# Changing a binder for holo-[acyl-carrier-protein] synthase, one variant at a time

The target is holo-[acyl-carrier-protein] synthase from the Bacteroidota/Chlorobiota group; the sequence shown may be one domain of it.

Target sequence: MIKGIGIDIVGLERFKEIERDKNFINEILTPREISTFRSNERNGSQIALKFALKEALMKSLGWGLTYGSYWHDIEVSDDGQINLTNVLKVQAEKIKVTKIHSSYSYSKNYLTAFVLLEG

Starting binder sequence: MFLELLVKFFETIVANPELAAAVKRLAKQKGMSSKEAIKYLGRLMAEELGKEDPDVTEEDFEEFAEYLDEVEDEEDTPLGKFLN

Backbone model:
């Protein structure tokens, strides 16, 4: 049974120099996610990917950005797989979510993220 | 621009059989045809951009709807249950 759906679209230009904004990075990404970054690579598109998928995940639960800071309850791998912890894990279990489907696509200046909750 | 985003979005879905099957299950749950489900997802994308693309037509969705109809839903076959 599909339990929720979320879509988020982000403009990539917003992320061109985001690596320099340490407050944003630490607010959105977990230490584990940050540890996957390489100093010799541009990480802006990875930051955009993780941000958009976290947004889409929260939308799929019906929570949106206004219900607190749950960014660190969501971890997103470099290939877009989603893992939940803490409050969001408990919420997903409460509604019997057993599969989190995710996808993403790029078109020029935009990244589209899609999350579909199933259980 | 919106059509280009929509095409890339659906190409990603149809390239992933497990995800396409989940979208097919979403359609069945909502009592939608595949075409109606594709349009529903397109409408959600339009809402995210705060736009409606007047150049997007029923025919623009037809190719993805036909593909979605062809995707095997594991719950629709005994073999699907066995392989899962």
């Amino acid at each position: 049974m599909i339990k929720g759906i979320g879509i988020d679209i982000v403009g990539l230009e917003r992320f061109k120099e985001i690596e320099r904004d340490k407050n944003f990075i630490n607010e959105i990404l977990t230490p584990r996610e940050i540890s996957t970054f390489r100093s010799n690579e541009r990480n802006g598109s990875q930051i955009a990917l993780k941000f958009a998928l976290k947004e889409a995940l929260m939308k799929s639960l019906g929570w949106g950005l206004t219900y607190g800071s749950y960014w660190h309850d969501i971890e997103v791998s470099d290939d877009g797989q989603i893992n939940l912890t803490n409050v969001l894990k408990v919420q997903a279990e409460k509604i019997k979510v057993t599969k989190i489907h995710s996808s993403y696509s790029y078109s020029k200046n935009y990244l589209t993220a899609f999350v579909l909750l199933e259980g | 621009m919106f059509l280009e985003l929509l095409v890339k979005f659906f190409e990603t879905i149809v390239a992933n059989p497990e995800l396409a099957a989940a979208v097919k299950r979403l359609a069945k749950q909502k009592g939608m045809s595949s075409k109606e489900a594709i349009k529903y997802l397109g409408r959600l994308m339009a809402e995210e951009l705060g736009k409606e693309d007047p150049d997007v037509t029923e025919e623009d969705f037809e190719e993805f709807a036909e593909y979605l109809d062809e995707v095997e839903d594991e719950e629709d076959t005994p073999l699907g249950k066995f392989l899962n």

The structures described here are models, and whether each change helps or hurts binding is likewise a computed prediction that no experiment has confirmed.

1. The first incumbent, meaning the best design so far, is the starting binder. Its Glu48, in helix 3, lies against the target's Ile7, Asp8 and Ile9. It forms a salt bridge with the target's Lys59, though its negative charge also sits close to that of Asp8. What happens if Glu48 to Gln removes the charge but keeps much the same size? The variant is expected to be a far weaker binder, so the incumbent stays. The Gln48 side chain hydrogen-bonds to the backbone of the target's Ile5 and Ile7 and touches Gly6, while its own backbone hydrogen-bonds to Lys59. Those new bonds apparently do not make up for the lost salt bridge, which suggests that the attraction to Lys59 matters more than relief from Asp8.

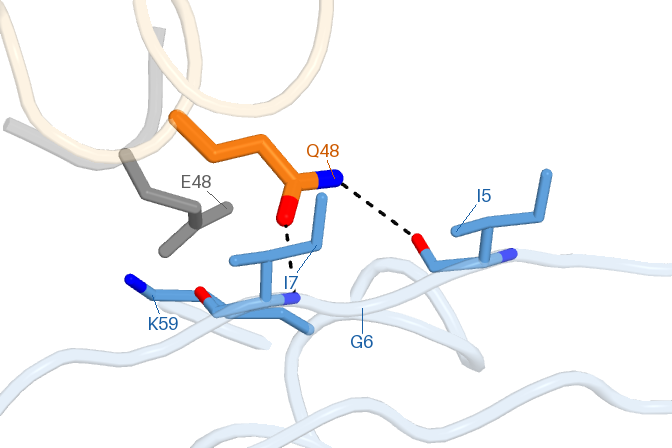
Close-up of Glu48 to Gln, with the old side chain gray, the new one orange and the target's Ile5, Gly6, Ile7 and Lys59 blue; the old binder is laid onto the new pose. In every panel, a dashed line is a polar contact in that particular model; some don't hold up in repeat predictions, and the text doesn't count them.

2. One helical turn earlier, binder Met45 rests on the target's Ile7 and Ile9. Would an aromatic ring serve better than this flexible chain, as in Met45 to Phe? The modelled interface improves, and Phe45 is carried forward. The ring keeps both isoleucines and adds the target's Thr112. Binder Phe9 also gains contact with Ile7, and Leu41 with Ile5, while Leu44 lets go of Ile7. A likely reason is that the broad, nonpolar ring covers more of this greasy patch.

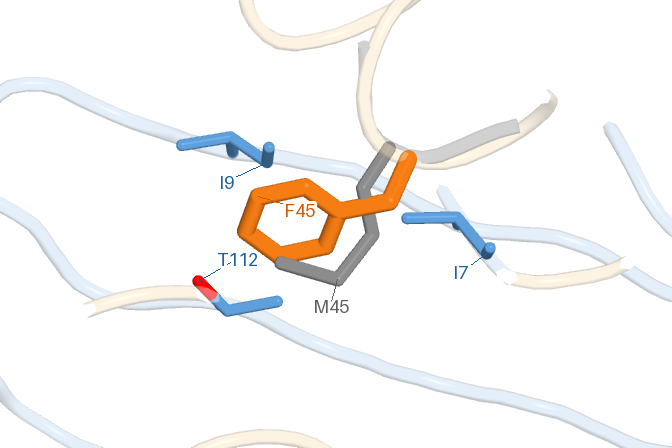
Close-up of Met45 to Phe, with the target's Ile7, Ile9 and Thr112.

3. Now consider two changes together in helix 1: Leu5 to Val and Lys8 to Thr. Leu5 touches the target's Ser107 and Tyr110, and the Lys8 side chain hydrogen-bonds to the backbone of Tyr106. Can two smaller residues replace them? The variant is expected to be a stronger binder, and both changes join Phe45 in the incumbent. Val5 now meets the target's Ser107 and Lys108, and Thr8 meets Ser107. Nearby, binder Glu4 forms a salt bridge with Lys108. That new pairing of opposite charges may contribute, but the two changes came together and neither can claim the gain.

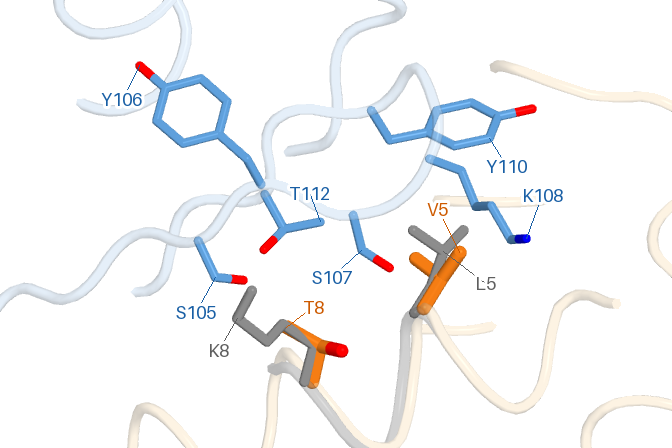
Close-up of Leu5 to Val and Lys8 to Thr, with the target's Ser105, Tyr106, Ser107, Lys108, Tyr110 and Thr112.

4. Binder Tyr40, in helix 3, makes only slight contact with the target's Ile5. Does a larger aromatic residue, Tyr40 to Trp, turn that into something useful? The predicted binding is about the same, and Tyr40 stays. Trp40 does lie more firmly against Ile5, but binder Leu41 loses its contact with the target's Phe114. The gain and the loss may roughly cancel.

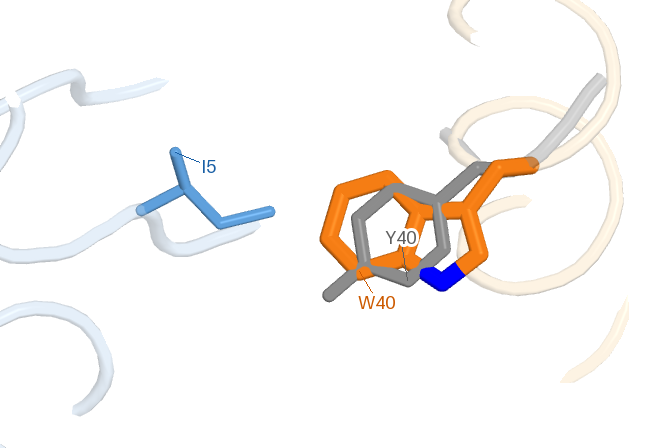
Close-up of Tyr40 to Trp, with the target's Ile5.

5. Two distant sites change next. Met1, at the start of the chain, grazes the target's Lys108, while Asp73, in a loop near the other end, has no steady contact with the target. What do Met1 to Gly and Asp73 to Lys do together? Modelled binding hardly moves, so neither is adopted. The backbone of Gly1 hydrogen-bonds to Lys108, but binder Glu4 loses its salt bridge with that same lysine. Lys73 still touches nothing on the target. One interaction with Lys108 may simply be standing in for another.

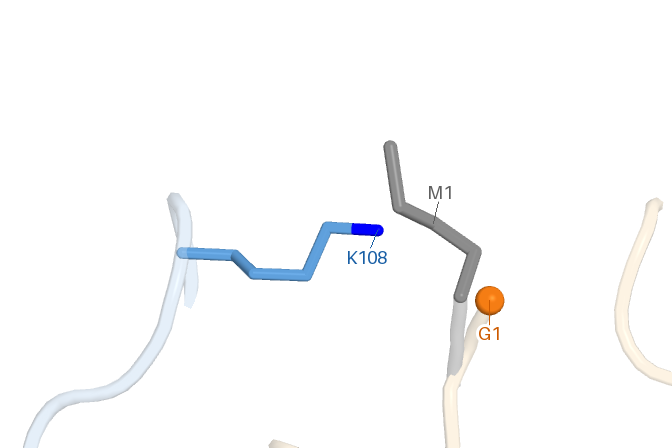
Close-up of Met1 to Gly, with the target's Lys108.

6. Binder Thr12, in helix 1, sits on the target's Ser105, and Leu26, in helix 2, sits on Ile2 and Ile5. Is there room for more bulk at both, with Thr12 to Leu and Leu26 to Trp? The modelled interface deteriorates severely, and the incumbent keeps Thr12 and Leu26. Trp26 still meets Ile2 and Ile5, but Leu12 lies on the target's Ser103 and Tyr104 instead of Ser105. Elsewhere in helix 1, Glu4 and Val5 lose Lys108, and Thr8 loses Ser107. The added bulk may disturb the fit, though this pair cannot show which change does the harm.

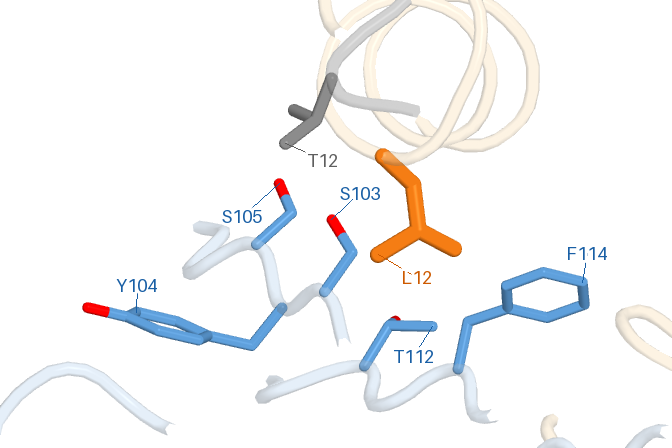
Close-up of Thr12 to Leu, with the target's Ser103, Tyr104, Ser105, Thr112 and Phe114.

7. What if Met1 to Gly is made alone, leaving Asp73 as it was? Met1 still has only its light touch on the target's Lys108 to lose. The variant is predicted to bind about as well as the incumbent, which remains in place. Again the Gly1 backbone hydrogen-bonds to Lys108, and again the Glu4 salt bridge disappears. The Met1 side chain therefore seems dispensable, at least when this exchange takes place.

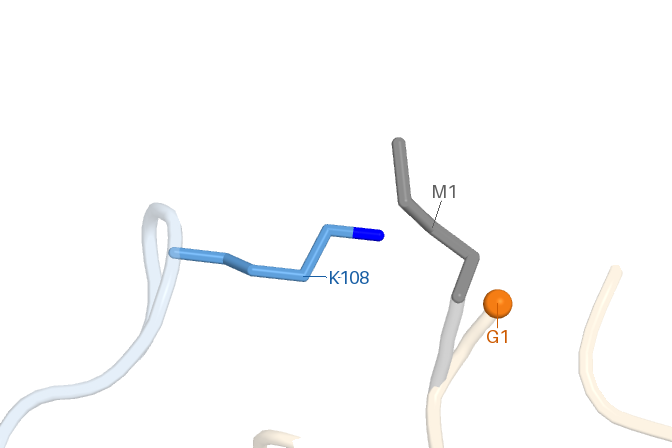
Close-up of Met1 to Gly, with the target's Lys108.

8. Tyr40 to Trp returns, now joined by Ala65 to Val in helix 4. Tyr40 only brushes the target's Ile5, and Ala65 has no steady target contact. Does the pair achieve more than the tryptophan did alone? No clear shift is predicted, and both original residues stay. This time Trp40 merely brushes Ile5, Val65 touches nothing on the target, and Leu41 again loses Phe114. Extra size at the edge of the interface seems to buy little.

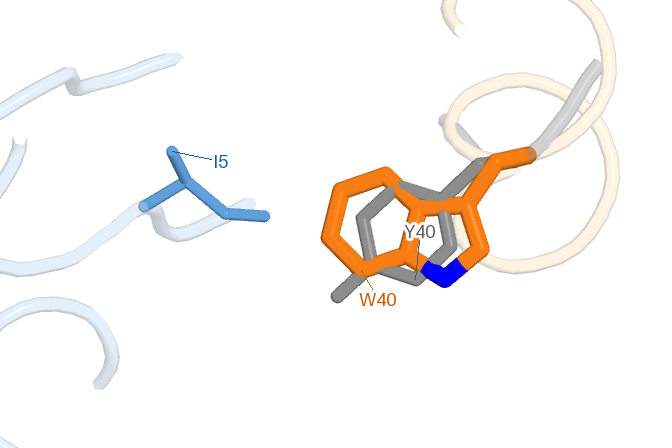
Close-up of Tyr40 to Trp, with the target's Ile5.

9. Can charge matter without contact? Asp73 to Lys and Glu74 to Asn alter two neighbouring loop residues, neither of which steadily touches the target. Computed binding is essentially unchanged, and the incumbent holds. Lys73 and Asn74 remain clear of the target, so a small effect is what their position would suggest.

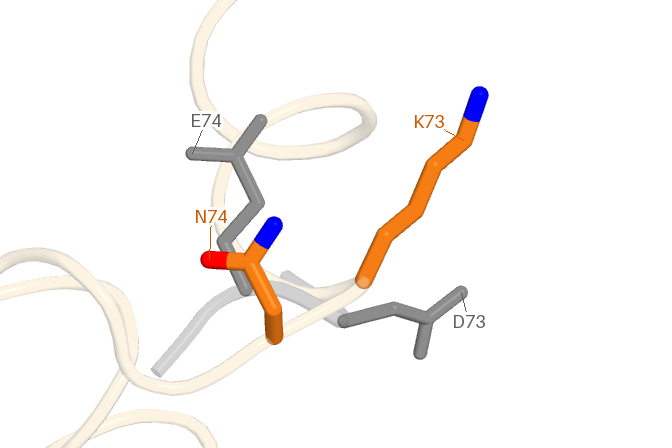
Close-up of Asp73 to Lys and Glu74 to Asn, with no target residue close enough to be drawn.

10. Glu62, in helix 4, also has no steady contact with the target. Glu62 to Gln removes a negative charge, much as the change at Glu48 did. Does it have a similar effect here? The variant is expected to perform on a par with the incumbent, which keeps Glu62. Gln62 makes no steady target contact either. The contrast with position 48 fits a simple idea: a charge counts most where it has a partner.

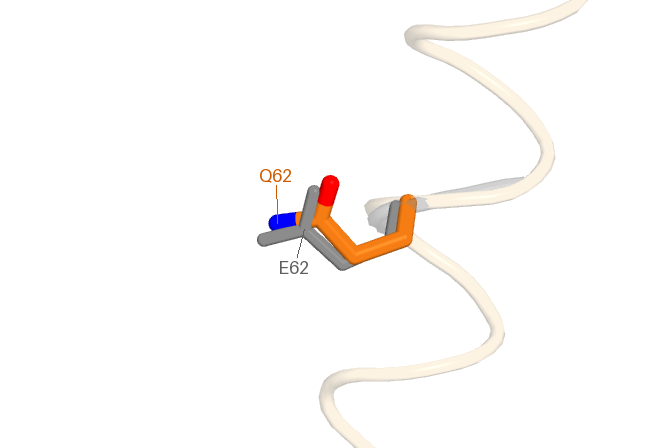
Close-up of Glu62 to Gln, with no target residue close enough to be drawn.

11. Back at the contact face, Met1 to Val is combined with Thr8 to Glu. Met1 grazes the target's Lys108, and Thr8 rests on Ser107. Would a longer, negatively charged residue at position 8 be welcome? The variant is expected to be a weaker binder, so Met1 and Thr8 are retained. Yet Val1 still grazes Lys108 and Glu8 still rests on Ser107. The listed contacts do not explain the drop, and the pairing leaves open which change is responsible.

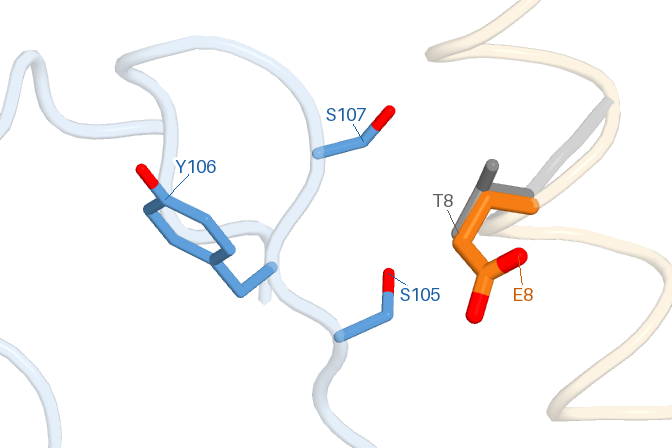
Close-up of Thr8 to Glu, with the target's Ser105, Tyr106 and Ser107.

12. Ala65 to Val now stands alone in helix 4, where Ala65 has no steady target contact. Does a slightly larger nonpolar side chain matter here? Predicted binding stays level, and Ala65 remains. Val65 is still away from the target. Binder Glu52 gains a salt bridge with the target's Arg14, but with no visible benefit overall.

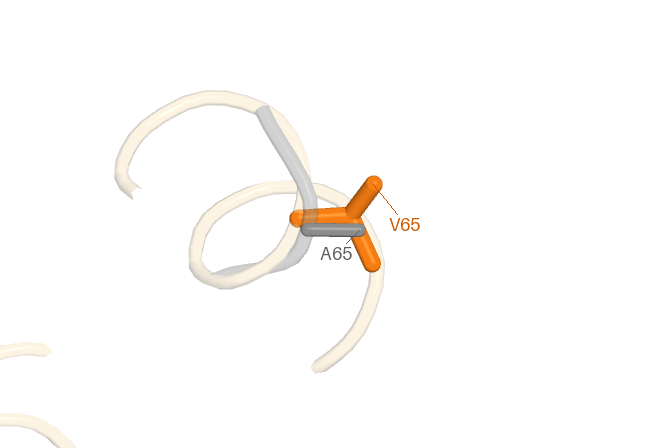
Close-up of Ala65 to Val, with no target residue close enough to be drawn.

13. Two residues at the heart of the contact face change together: Phe9 to Lys in helix 1 and Gln29 to Ile in helix 2. Phe9 lies on the target's Ile7, Thr112 and Phe114. The Gln29 side chain touches Ile2 and hydrogen-bonds to its backbone. Can a charge replace the ring while a greasy chain replaces the amide? The variant is expected to be a far weaker binder, and the incumbent is kept. The model no longer places the binder reliably, so no new contacts can be described. Putting a charge where a ring met nonpolar residues is a plausible cause, but the loss of Gln29 may be just as much to blame.

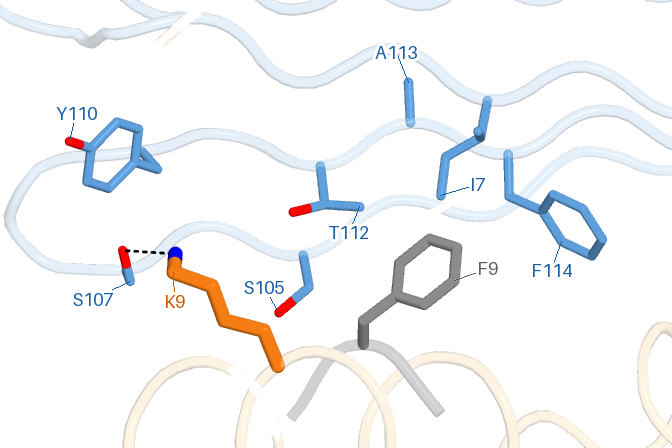
Close-up of Phe9 to Lys, with the target's Ile7, Ser105, Ser107, Tyr110, Thr112, Ala113 and Phe114.

14. Phe45 in the incumbent touches the target's Ile7, Ile9 and Thr112. Is its ring needed, or will any nonpolar side chain do, as in Phe45 to Leu? The modelled interface worsens greatly, so Phe45 stays. Leu45 keeps only Ile9. Binder Leu44 picks up Ile7, Met1 picks up Tyr110 and Val23 picks up Phe114, but the helix 1 contacts of Glu4, Val5 and Thr8 are lost. The smaller side chain probably leaves the patch less well covered.

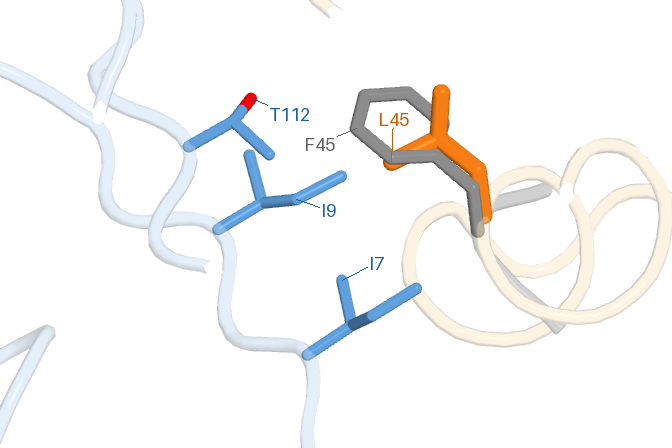
Close-up of Phe45 to Leu, with the target's Ile7, Ile9 and Thr112.

15. How do the other nonpolar positions respond to subtler changes? Phe9 to Tyr adds a hydroxyl to a ring that meets the target's Ile7, Thr112 and Phe114. Leu49 to Phe, in helix 3, adds a ring where leucine meets Ile9 and Tyr110. Predicted binding falls sharply, and neither change is kept. Tyr9 loses Ile7, while Phe49 holds the same two residues as Leu49. Glu4, Val5 and Thr8 also lose their target contacts. A polar group near a greasy surface could be costly, but the two changes are not separated.

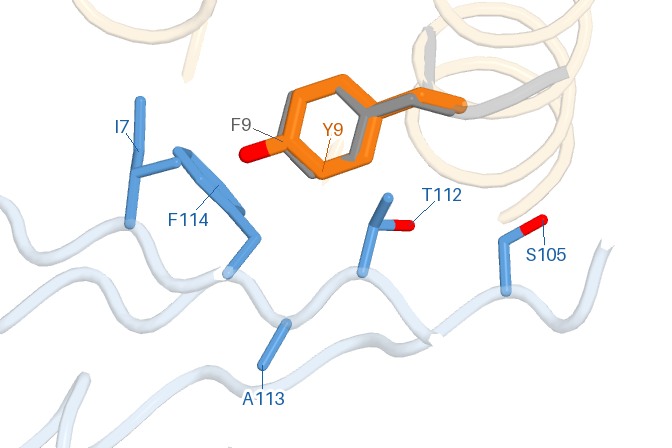
Close-up of Phe9 to Tyr, with the target's Ile7, Ser105, Thr112, Ala113 and Phe114.

16. Thr12 to Leu is now tried without the tryptophan at position 26. Thr12 rests on the target's Ser105; how does leucine fare there by itself? The variant is expected to be a weaker binder, though the drop is smaller than for the earlier pair. Thr12 remains. Leu12 only skims Ser103, Tyr104 and Ser105, and Glu4, Val5 and Thr8 again lose their contacts. A bulky nonpolar side chain seems poorly matched to this serine-rich strand.

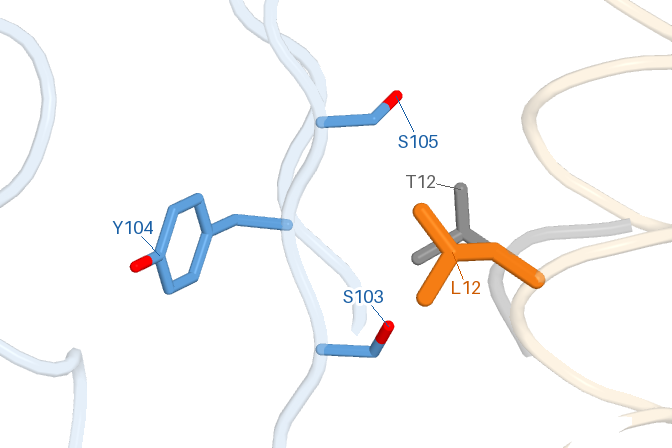
Close-up of Thr12 to Leu, with the target's Ser103, Tyr104 and Ser105.

17. What about going the other way, with Thr12 to Gly, alongside Met1 to Gly? Thr12 has its contact with the target's Ser105 to give up, and Met1 its slight one with Lys108. The prediction shows no real difference, and the incumbent stands. Gly12 just reaches Ser103, and the Gly1 backbone hydrogen-bonds to Lys108 as the Glu4 salt bridge goes. Together with the leucine result, this suggests that position 12 tolerates a small residue better than a large greasy one.

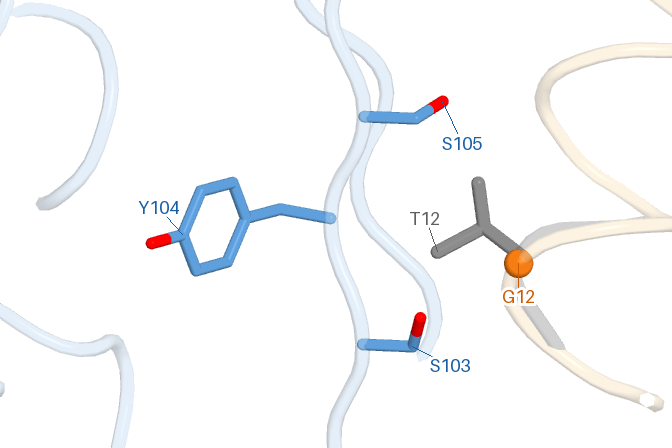
Close-up of Thr12 to Gly, with the target's Ser103, Tyr104 and Ser105.

18. Finally, Phe45 to Met restores the starting residue at position 45 while Val5 and Thr8 remain. Phe45 holds the target's Ile7, Ile9 and Thr112; does it still earn its place? The variant is expected to be a much weaker binder, and Phe45 is kept. Met45 holds both isoleucines but not Thr112, and Phe9 loses Ile7. As with leucine, losing the ring goes with poorer coverage. The predicted drop looks larger than the gain when phenylalanine first came in, and the contacts do not settle why.

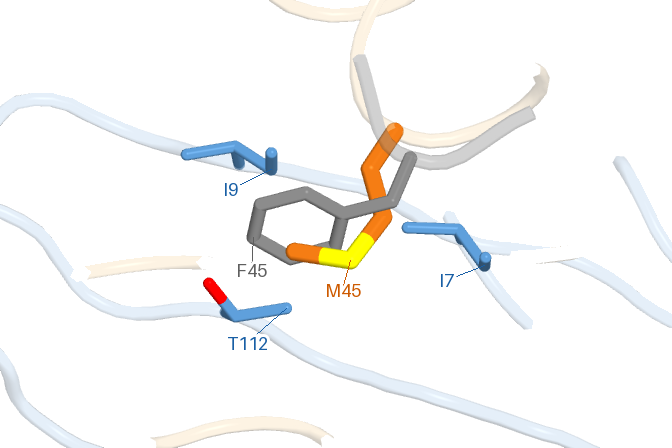
Close-up of Phe45 to Met, with the target's Ile7, Ile9 and Thr112.

The best design overall is therefore the starting binder with Met45 to Phe, Leu5 to Val and Lys8 to Thr. It is predicted to bind far more strongly than the starting design.

Final binder sequence: MFLEVLVTFFETIVANPELAAAVKRLAKQKGMSSKEAIKYLGRLFAEELGKEDPDVTEEDFEEFAEYLDEVEDEEDTPLGKFLN

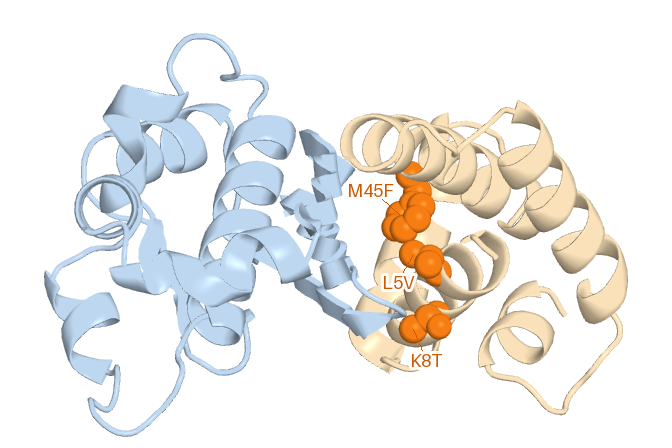
The whole final complex, with the target pale blue, the binder pale orange and the side chains that differ from the start shown as orange spheres.

What does this target want from a binder? The predictions favor a nonpolar core framed by well-placed charges. Position 45 gives the clearest lesson: phenylalanine, against the target's Ile7, Ile9 and Thr112, is preferred to both methionine and leucine. Phe9 shares that surface and also reaches Phe114. Its lysine and tyrosine variants both fared far worse, but each carried a second change, so the case for keeping Phe9 is strong rather than proven. Binder Ile13, Leu19, Leu26, Leu41 and Leu49 supply further nonpolar contacts; the variants that changed Leu26 or Leu49 did poorly, again in company.

Among the polar positions, Glu48 should keep its negative charge for the target's Lys59, even with Asp8 nearby. Gln29, which bonds to the backbone of Ile2, is worth keeping, although its own share was never isolated. The final model also pairs binder Arg25 with the target's Glu118 and Glu18 with Lys99, sensible matches of opposite charge that no variant tested.

Along the edge formed by the target's Ser103 to Lys108, modest side chains are favored. Val5 and Thr8 work as a pair, and position 12 accepts threonine or, alongside Gly1, glycine, but not leucine. Glu4 can pair with Lys108, yet that bridge disappears without penalty when Gly1 bonds there instead. Positions 40, 62, 65, 73 and 74 barely affect the predictions in the changes tried, so they offer freedom rather than improvement. The things to avoid are removing the charge at 48, shrinking the ring at 45 and forcing greasy bulk onto the serines.